# Designing a minibinder for an Activator of Hsp90 ATPase 1 family protein

The target is an Activator of Hsp90 ATPase 1 family protein from Actinomycetes.

Target sequence: MAQSFSTDVEVRTTPDEAFAAITRPHVWWNPEIEGRSETAGDEFGFDMPGLHQTRLRVTEAIPGRRMVWHVLENHFSFVEDQEEWVGTDIVFDVASNAEGGVTITLTHVGLVPELECHNVCSGAWTDLVGTSLRNMLTSA

Starting binder: MERLSFREFVARMHEIAEEAVREGLSEEEFRRRFLRLFGRIDEEDRAYLATNAPYILSIFVLAFRKAKRRR

Every structure here is a model, and every verdict on binding is a prediction drawn from that model, not a measurement.

## Phe60Leu and Leu62Ile

Q: On the binder's fourth helix, Phe60 rests against target Leu51, and Leu62 against target Val120. Do Phe60Leu and Leu62Ile together disrupt association with the target?

A: Yes, predicted association is severely disrupted. Leu60 has no lasting target contact, although Ile62 reaches both Val120 and Phe78, and binder Met13 now meets target Leu51. Losing the broad aromatic ring may matter, as may putting a β-branched residue in a helix, but the pair cannot be separated. We keep the starting design.

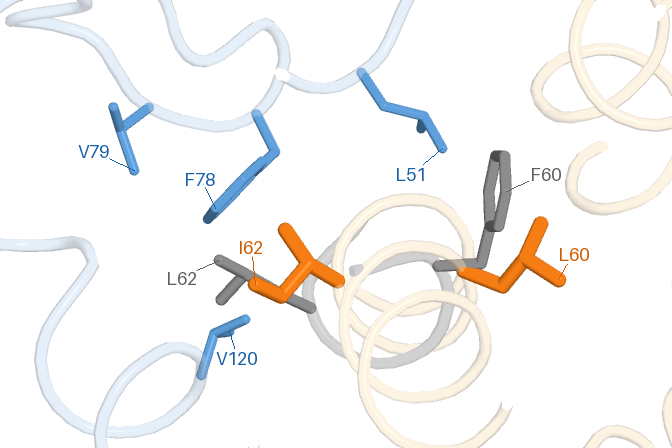
Phe60Leu and Leu62Ile near target Leu51, Phe78 and Val120, with old side chains in grey, new ones in orange and target residues in blue. These views use one predicted model apiece and draw its polar contacts as dashes; the text goes by what most predictions agree on, which may be fewer bonds.

## Arg12Glu and Ser58Asp

Q: Binder Arg12, on the first helix, makes no steady target contact, while Ser58, on the fourth, lies against target Val120. Is the Arg12Glu, Ser58Asp variant a weaker or stronger partner?

A: Much weaker, the prediction suggests. Glu12 stays out of contact, Asp58 only grazes Val120, and binder Tyr55 stops packing against target His52. A carboxylate is plausibly unwelcome beside valine, though the charge reversal at 12 could also contribute.

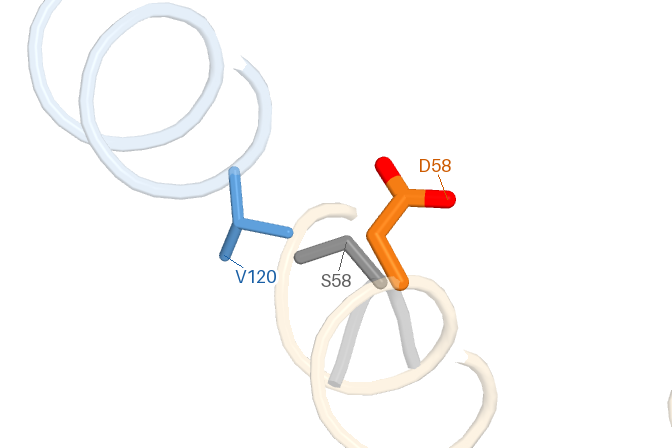
Ser58Asp beside target Val120.

## Ile56Arg

Q: Binder Ile56, on the fourth helix, touches target Leu51. Does Ile56Arg favour binding or disfavour it?

A: It strongly disfavours predicted binding. The model finds no reliable placement for this candidate, so we cannot read new contacts. Presumably a long, charged side chain is hard to accommodate among the nonpolar groups around target Leu51.

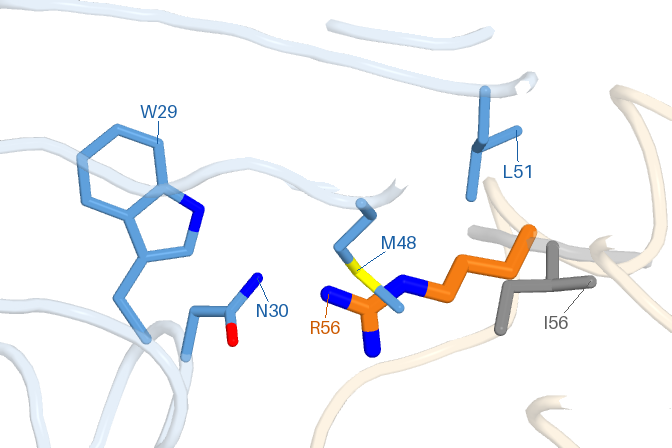
Ile56Arg with target Trp29, Met48 and Leu51.

## Thr51Leu

Q: Binder Thr51 sits in the loop before the fourth helix, against target Trp29. Is binding enhanced by Thr51Leu?

A: Yes, predicted binding is enhanced. The leucine leans on target Pro31 instead. A larger, fully nonpolar side chain probably covers more of this tryptophan and proline region than threonine can. This candidate becomes the current lead.

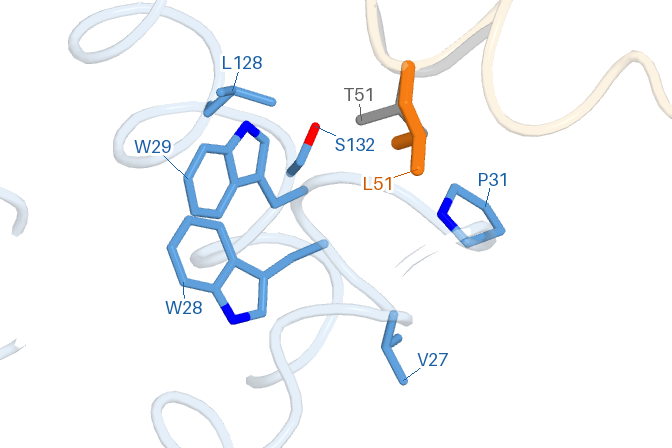
Thr51Leu near target Trp28, Trp29 and Pro31.

## Ile59Val

Q: Binder Ile59, on the fourth helix, contacts target Leu51 and Phe78. Does Ile59Val disrupt association?

A: No, modelled association is essentially unaffected. Valine keeps both partners, and binder Tyr55 also reaches target Leu51. The site seems to tolerate a slightly smaller hydrocarbon. With nothing gained, the current lead retains Ile59.

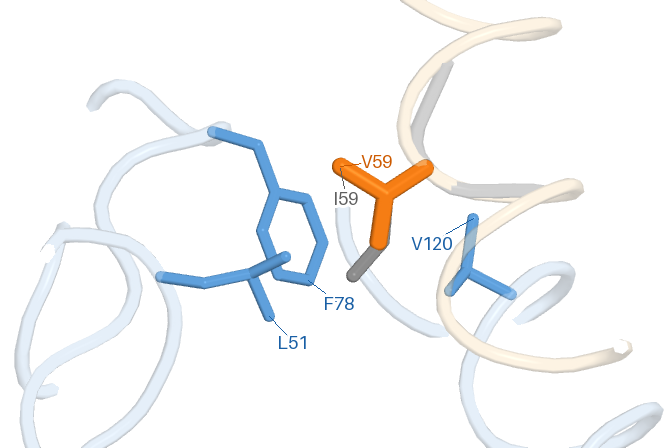
Ile59Val with target Leu51, Phe78 and Val120.

## Asn52Tyr and Leu62Ser

Q: Binder Asn52, in the loop, hydrogen-bonds to the backbone of target Trp29 and touches Met48. Binder Leu62 covers target Val120. Do Asn52Tyr and Leu62Ser make a weaker or stronger partner?

A: A far weaker one is predicted, with no dependable bound arrangement. Tyrosine is unlikely to reproduce the short amide's hydrogen bond, and serine offers little surface to Val120. Either could be responsible.

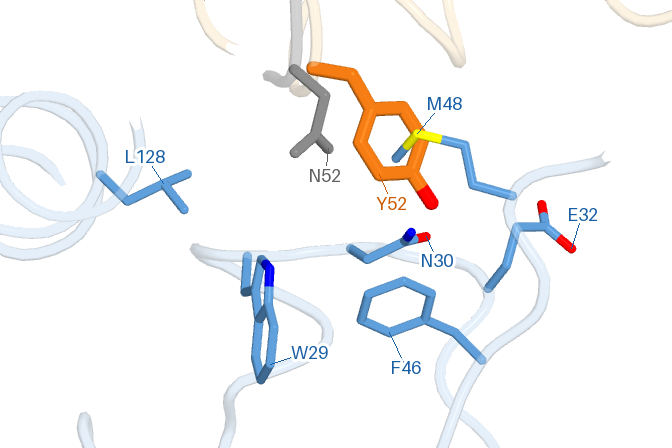
Asn52Tyr, laid onto the earlier design's pose, near target Trp29, Asn30 and Met48.

## Phe6Ile and Ile59Val

Q: Binder Phe6, on the first helix, lies over target Met48 and Pro49, and Ile59 meets target Leu51 and Phe78. Does pairing Phe6Ile with Ile59Val favour binding or disfavour it?

A: It disfavours binding in the model. Ile6 keeps only Pro49, and Val59 only Phe78. Binder Ile56 loses target Met48, while Phe60 gains target Leu51. Since Ile59Val alone is neutral on this same lead, suspicion falls on Phe6Ile, by itself or in combination. The ring probably spans a surface that isoleucine cannot.

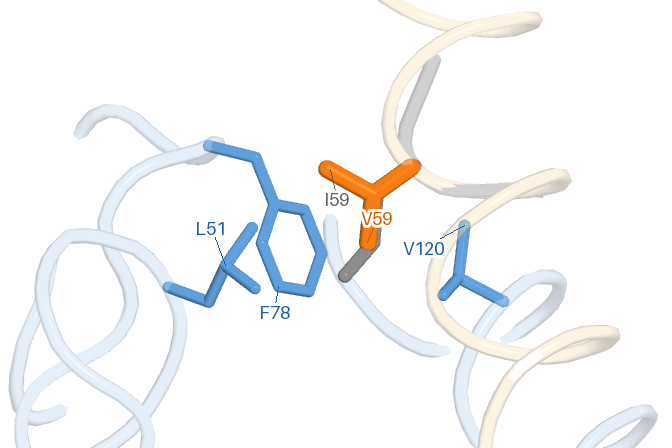
Ile59Val in the double variant, with target Leu51, Phe78 and Val120.

## Asp45Asn

Q: Binder Asp45, on the third helix, sits close to another negative charge, target Glu32. Is binding enhanced by Asp45Asn?

A: No, predicted binding is essentially unaltered. Asn45 removes the like-charge pairing and hydrogen-bonds to Glu32, so the contacts alone do not explain the lack of benefit. Perhaps water already screens these charges. The swap is not carried forward.

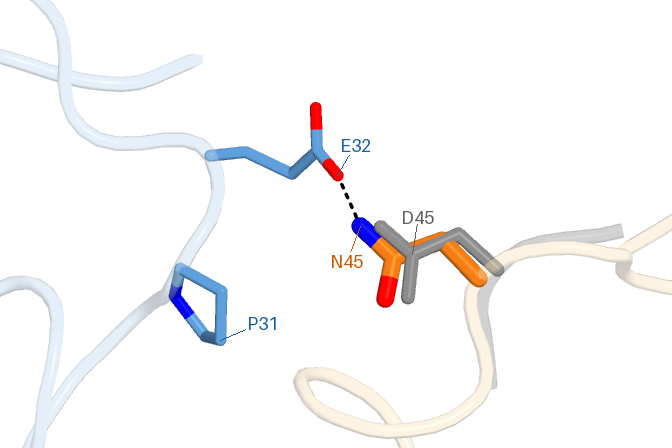
Asp45Asn near target Pro31 and Glu32.

## Asn52Ile

Q: Consider binder Asn52 again, with its hydrogen bond to the target's Trp29 backbone and its contact with Met48. Does Asn52Ile disrupt association?

A: Yes, computed association is badly disrupted, and no convincing pose emerges. This time the position is tested alone. Isoleucine's side chain cannot hydrogen-bond, which suggests that asparagine anchors the loop to the target backbone, though it may also help shape the loop itself.

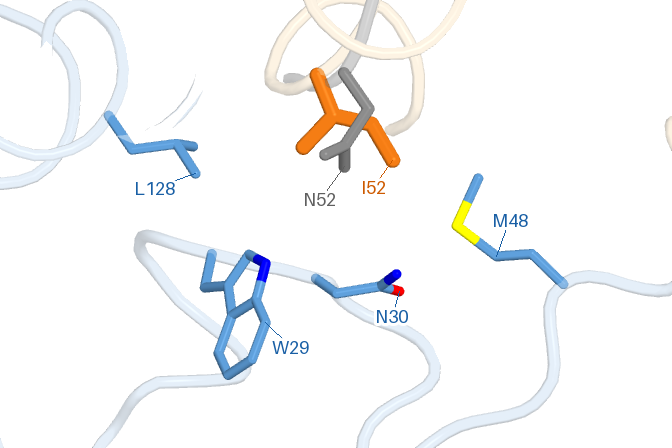
Asn52Ile near target Trp29, Asn30 and Met48.

## Leu62Glu

Q: Binder Leu62 rests on target Val120. Is the Leu62Glu variant a weaker or stronger partner?

A: Much weaker, according to the prediction. Glu62 still touches Val120, and binder Phe60 gains target Leu51, so lost contacts are not the explanation. The likelier problem is a negative charge against a nonpolar patch, with target Glu116 in the neighbourhood.

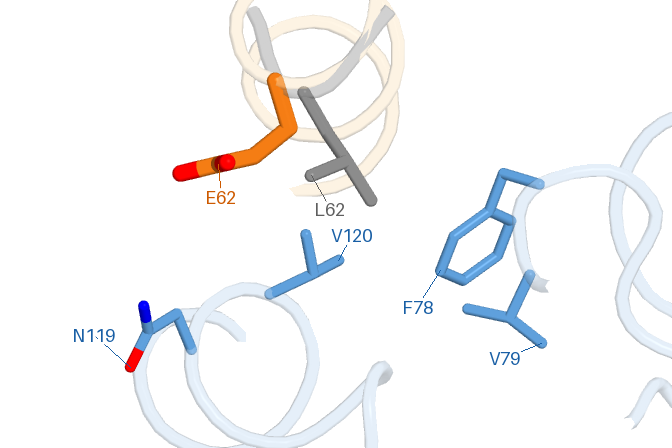
Leu62Glu with target Phe78, Val79 and Val120.

## Leu51Gly and Pro54Val

Q: Binder Leu51 touches target Pro31, and Pro54, at the start of the fourth helix, touches target Asp127. Do Leu51Gly and Pro54Val favour binding or disfavour it?

A: They heavily disfavour predicted binding. Gly51 merely brushes target Leu128, while Val54 keeps Asp127. Binder Val10 also loses target Gly50, and Ile56 loses target Met48. Adding glycine and removing proline could each loosen this turn, and glycine gives up leucine's packing too, so the blame remains unassigned.

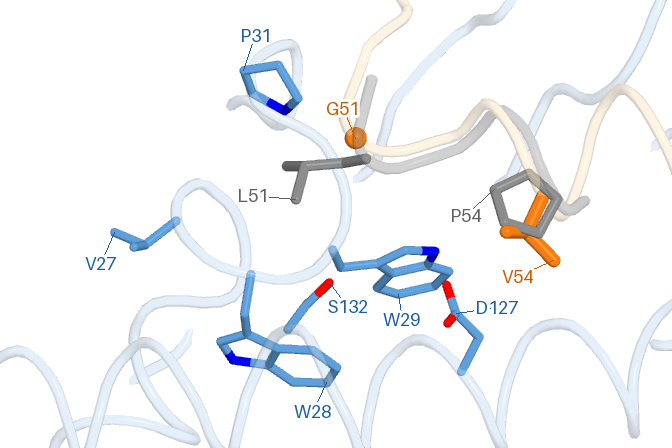
Leu51Gly and Pro54Val near target Trp28, Pro31 and Asp127.

## His14Phe and Tyr48Lys

Q: Binder His14, on the first helix, has no persistent target contact. Tyr48, on the third, lies against target Pro31, Glu32 and Met48. Is binding enhanced by His14Phe with Tyr48Lys?

A: Yes, the model predicts enhanced binding. Phe14 reaches target Leu51, as does binder Phe60, and Lys48 forms a salt bridge with Glu32. Meanwhile binder Leu51 leaves target Pro31, and Tyr55 leaves target Phe78. Fuller nonpolar cover and complementary charge are both plausible gains, but neither swap is tested alone. Both enter the current lead.

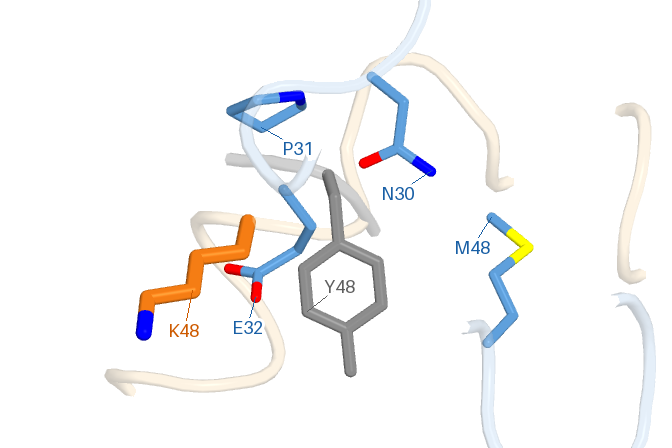
Tyr48Lys with target Pro31, Glu32 and Met48.

## Leu62His

Q: In the current lead, binder Leu62 still contacts target Val120. Does Leu62His disrupt association?

A: No, predicted association is about the same. His62 packs against target Phe78, Glu116 and Val120, and hydrogen-bonds to Glu116. Binder Lys66 gains a salt bridge with target Glu80 but loses its hydrogen bond to the Phe78 backbone. These changes may roughly cancel. Set beside glutamate, histidine suggests that the trouble here is negative charge more than polarity. Leu62 stays.

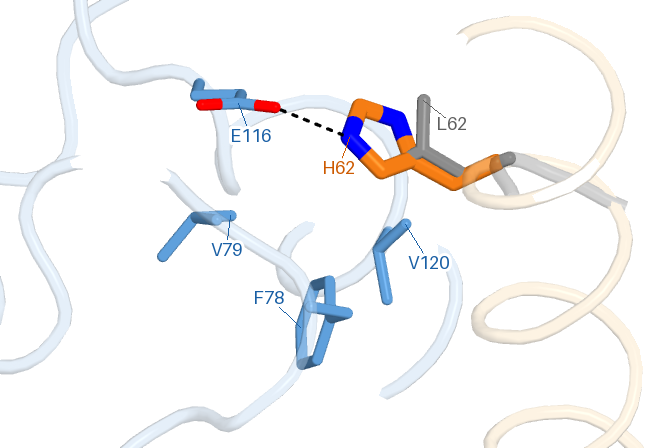
Leu62His with target Phe78, Glu116 and Val120.

## Leu51Glu and Tyr55His

Q: Binder Leu51 now rests on target Trp28. Tyr55, on the fourth helix, contacts target Met48, Val120 and Ala124 and hydrogen-bonds to His52. Do Leu51Glu and Tyr55His give a weaker or stronger partner?

A: A far weaker one, by prediction. Glu51 trades Trp28 for a hydrogen bond to target Ser132. His55 touches Ala124 and Leu128 but loses Met48, Val120 and His52. Binder Phe14 gains target Phe78, while Val10 loses target Leu51. Histidine may be too short to replace tyrosine, and glutamate too polar to replace leucine, but we cannot apportion the loss.

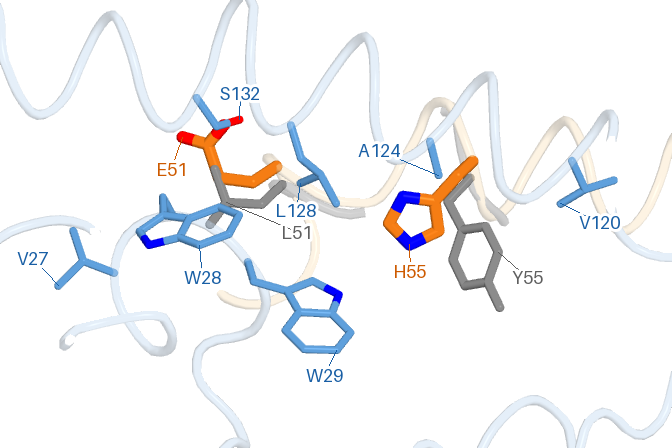
Leu51Glu and Tyr55His near target Trp28, Ala124, Leu128 and Ser132.

## Ile59Asn

Q: Binder Ile59 lies against target Leu51 and Phe78. Does Ile59Asn favour binding or disfavour it?

A: It sharply disfavours modelled binding, leaving the binder's position uncertain. Valine is tolerated here and is similar in size to asparagine, so polarity is the likely problem: an amide would give up water for poor hydrogen-bonding partners.

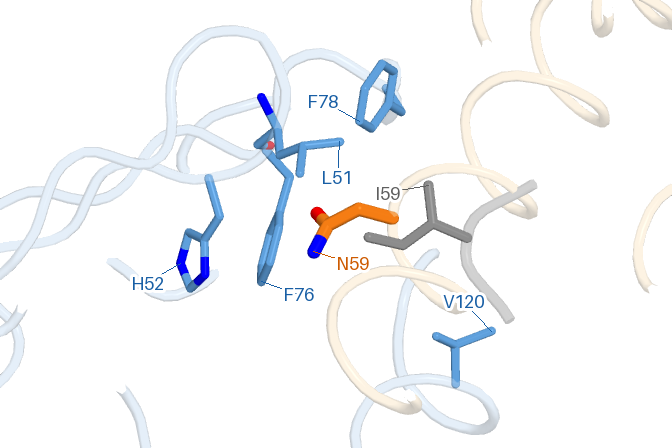
Ile59Asn among target Leu51, Phe76, Phe78 and Val120.

## Phe14Leu and Ile56Thr

Q: Binder Phe14 and Ile56 both touch target Leu51. Is binding enhanced by Phe14Leu with Ile56Thr?

A: No, predicted binding is greatly diminished, and no trustworthy pose is found. One swap shrinks a side chain and the other adds a hydroxyl, so both may erode the nonpolar cover of target Leu51. Their separate effects are unknown.

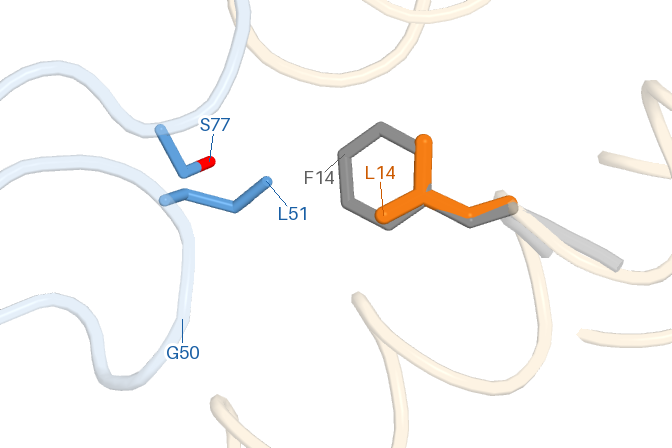
Phe14Leu, laid onto the earlier design's pose, near target Gly50, Leu51 and Ser77.

## The overall best design

The best candidate carries Thr51Leu, His14Phe and Tyr48Lys. Its predicted binding is far better than the starting design's, and its interface is modelled with confidence.

Final binder: MERLSFREFVARMFEIAEEAVREGLSEEEFRRRFLRLFGRIDEEDRAKLALNAPYILSIFVLAFRKAKRRR

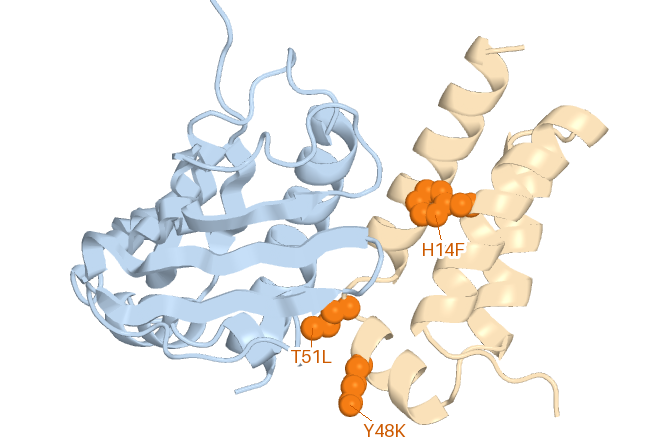
The whole final complex, with the target in pale blue, the binder in pale orange and side chains that differ from the start as orange spheres.

## What this target wants from a binder

The predictions favour a nonpolar cluster around target Leu51, supplied by binder Phe6, Val10, Phe14, Ile56, Ile59 and Phe60. Position 59, which also meets target Phe78, accepts isoleucine or valine. The rings at 6, 14 and 60 look worth keeping, although each is changed only alongside another swap.

They also favour polar groups with specific partners: binder Asn52 with the target's Trp29 backbone, Tyr55 with target His52, Lys48 with target Glu32, and Lys66 with target Glu116 and the Phe78 backbone. Of these, only Asn52 is tested alone. In the binder's loop, position 51 prefers leucine to threonine. Facing target Val120, the best design keeps a small, uncharged Ser58, and position 62 takes leucine or histidine.

The predictions argue against arginine at binder position 56, asparagine at 59, isoleucine at 52 and glutamate at 62, and less directly against aspartate at 58. An added hydrogen bond is no guarantee of better predicted binding, as Asn45 and His62 show. Cover the target's nonpolar patches, and keep the polar groups that already have partners.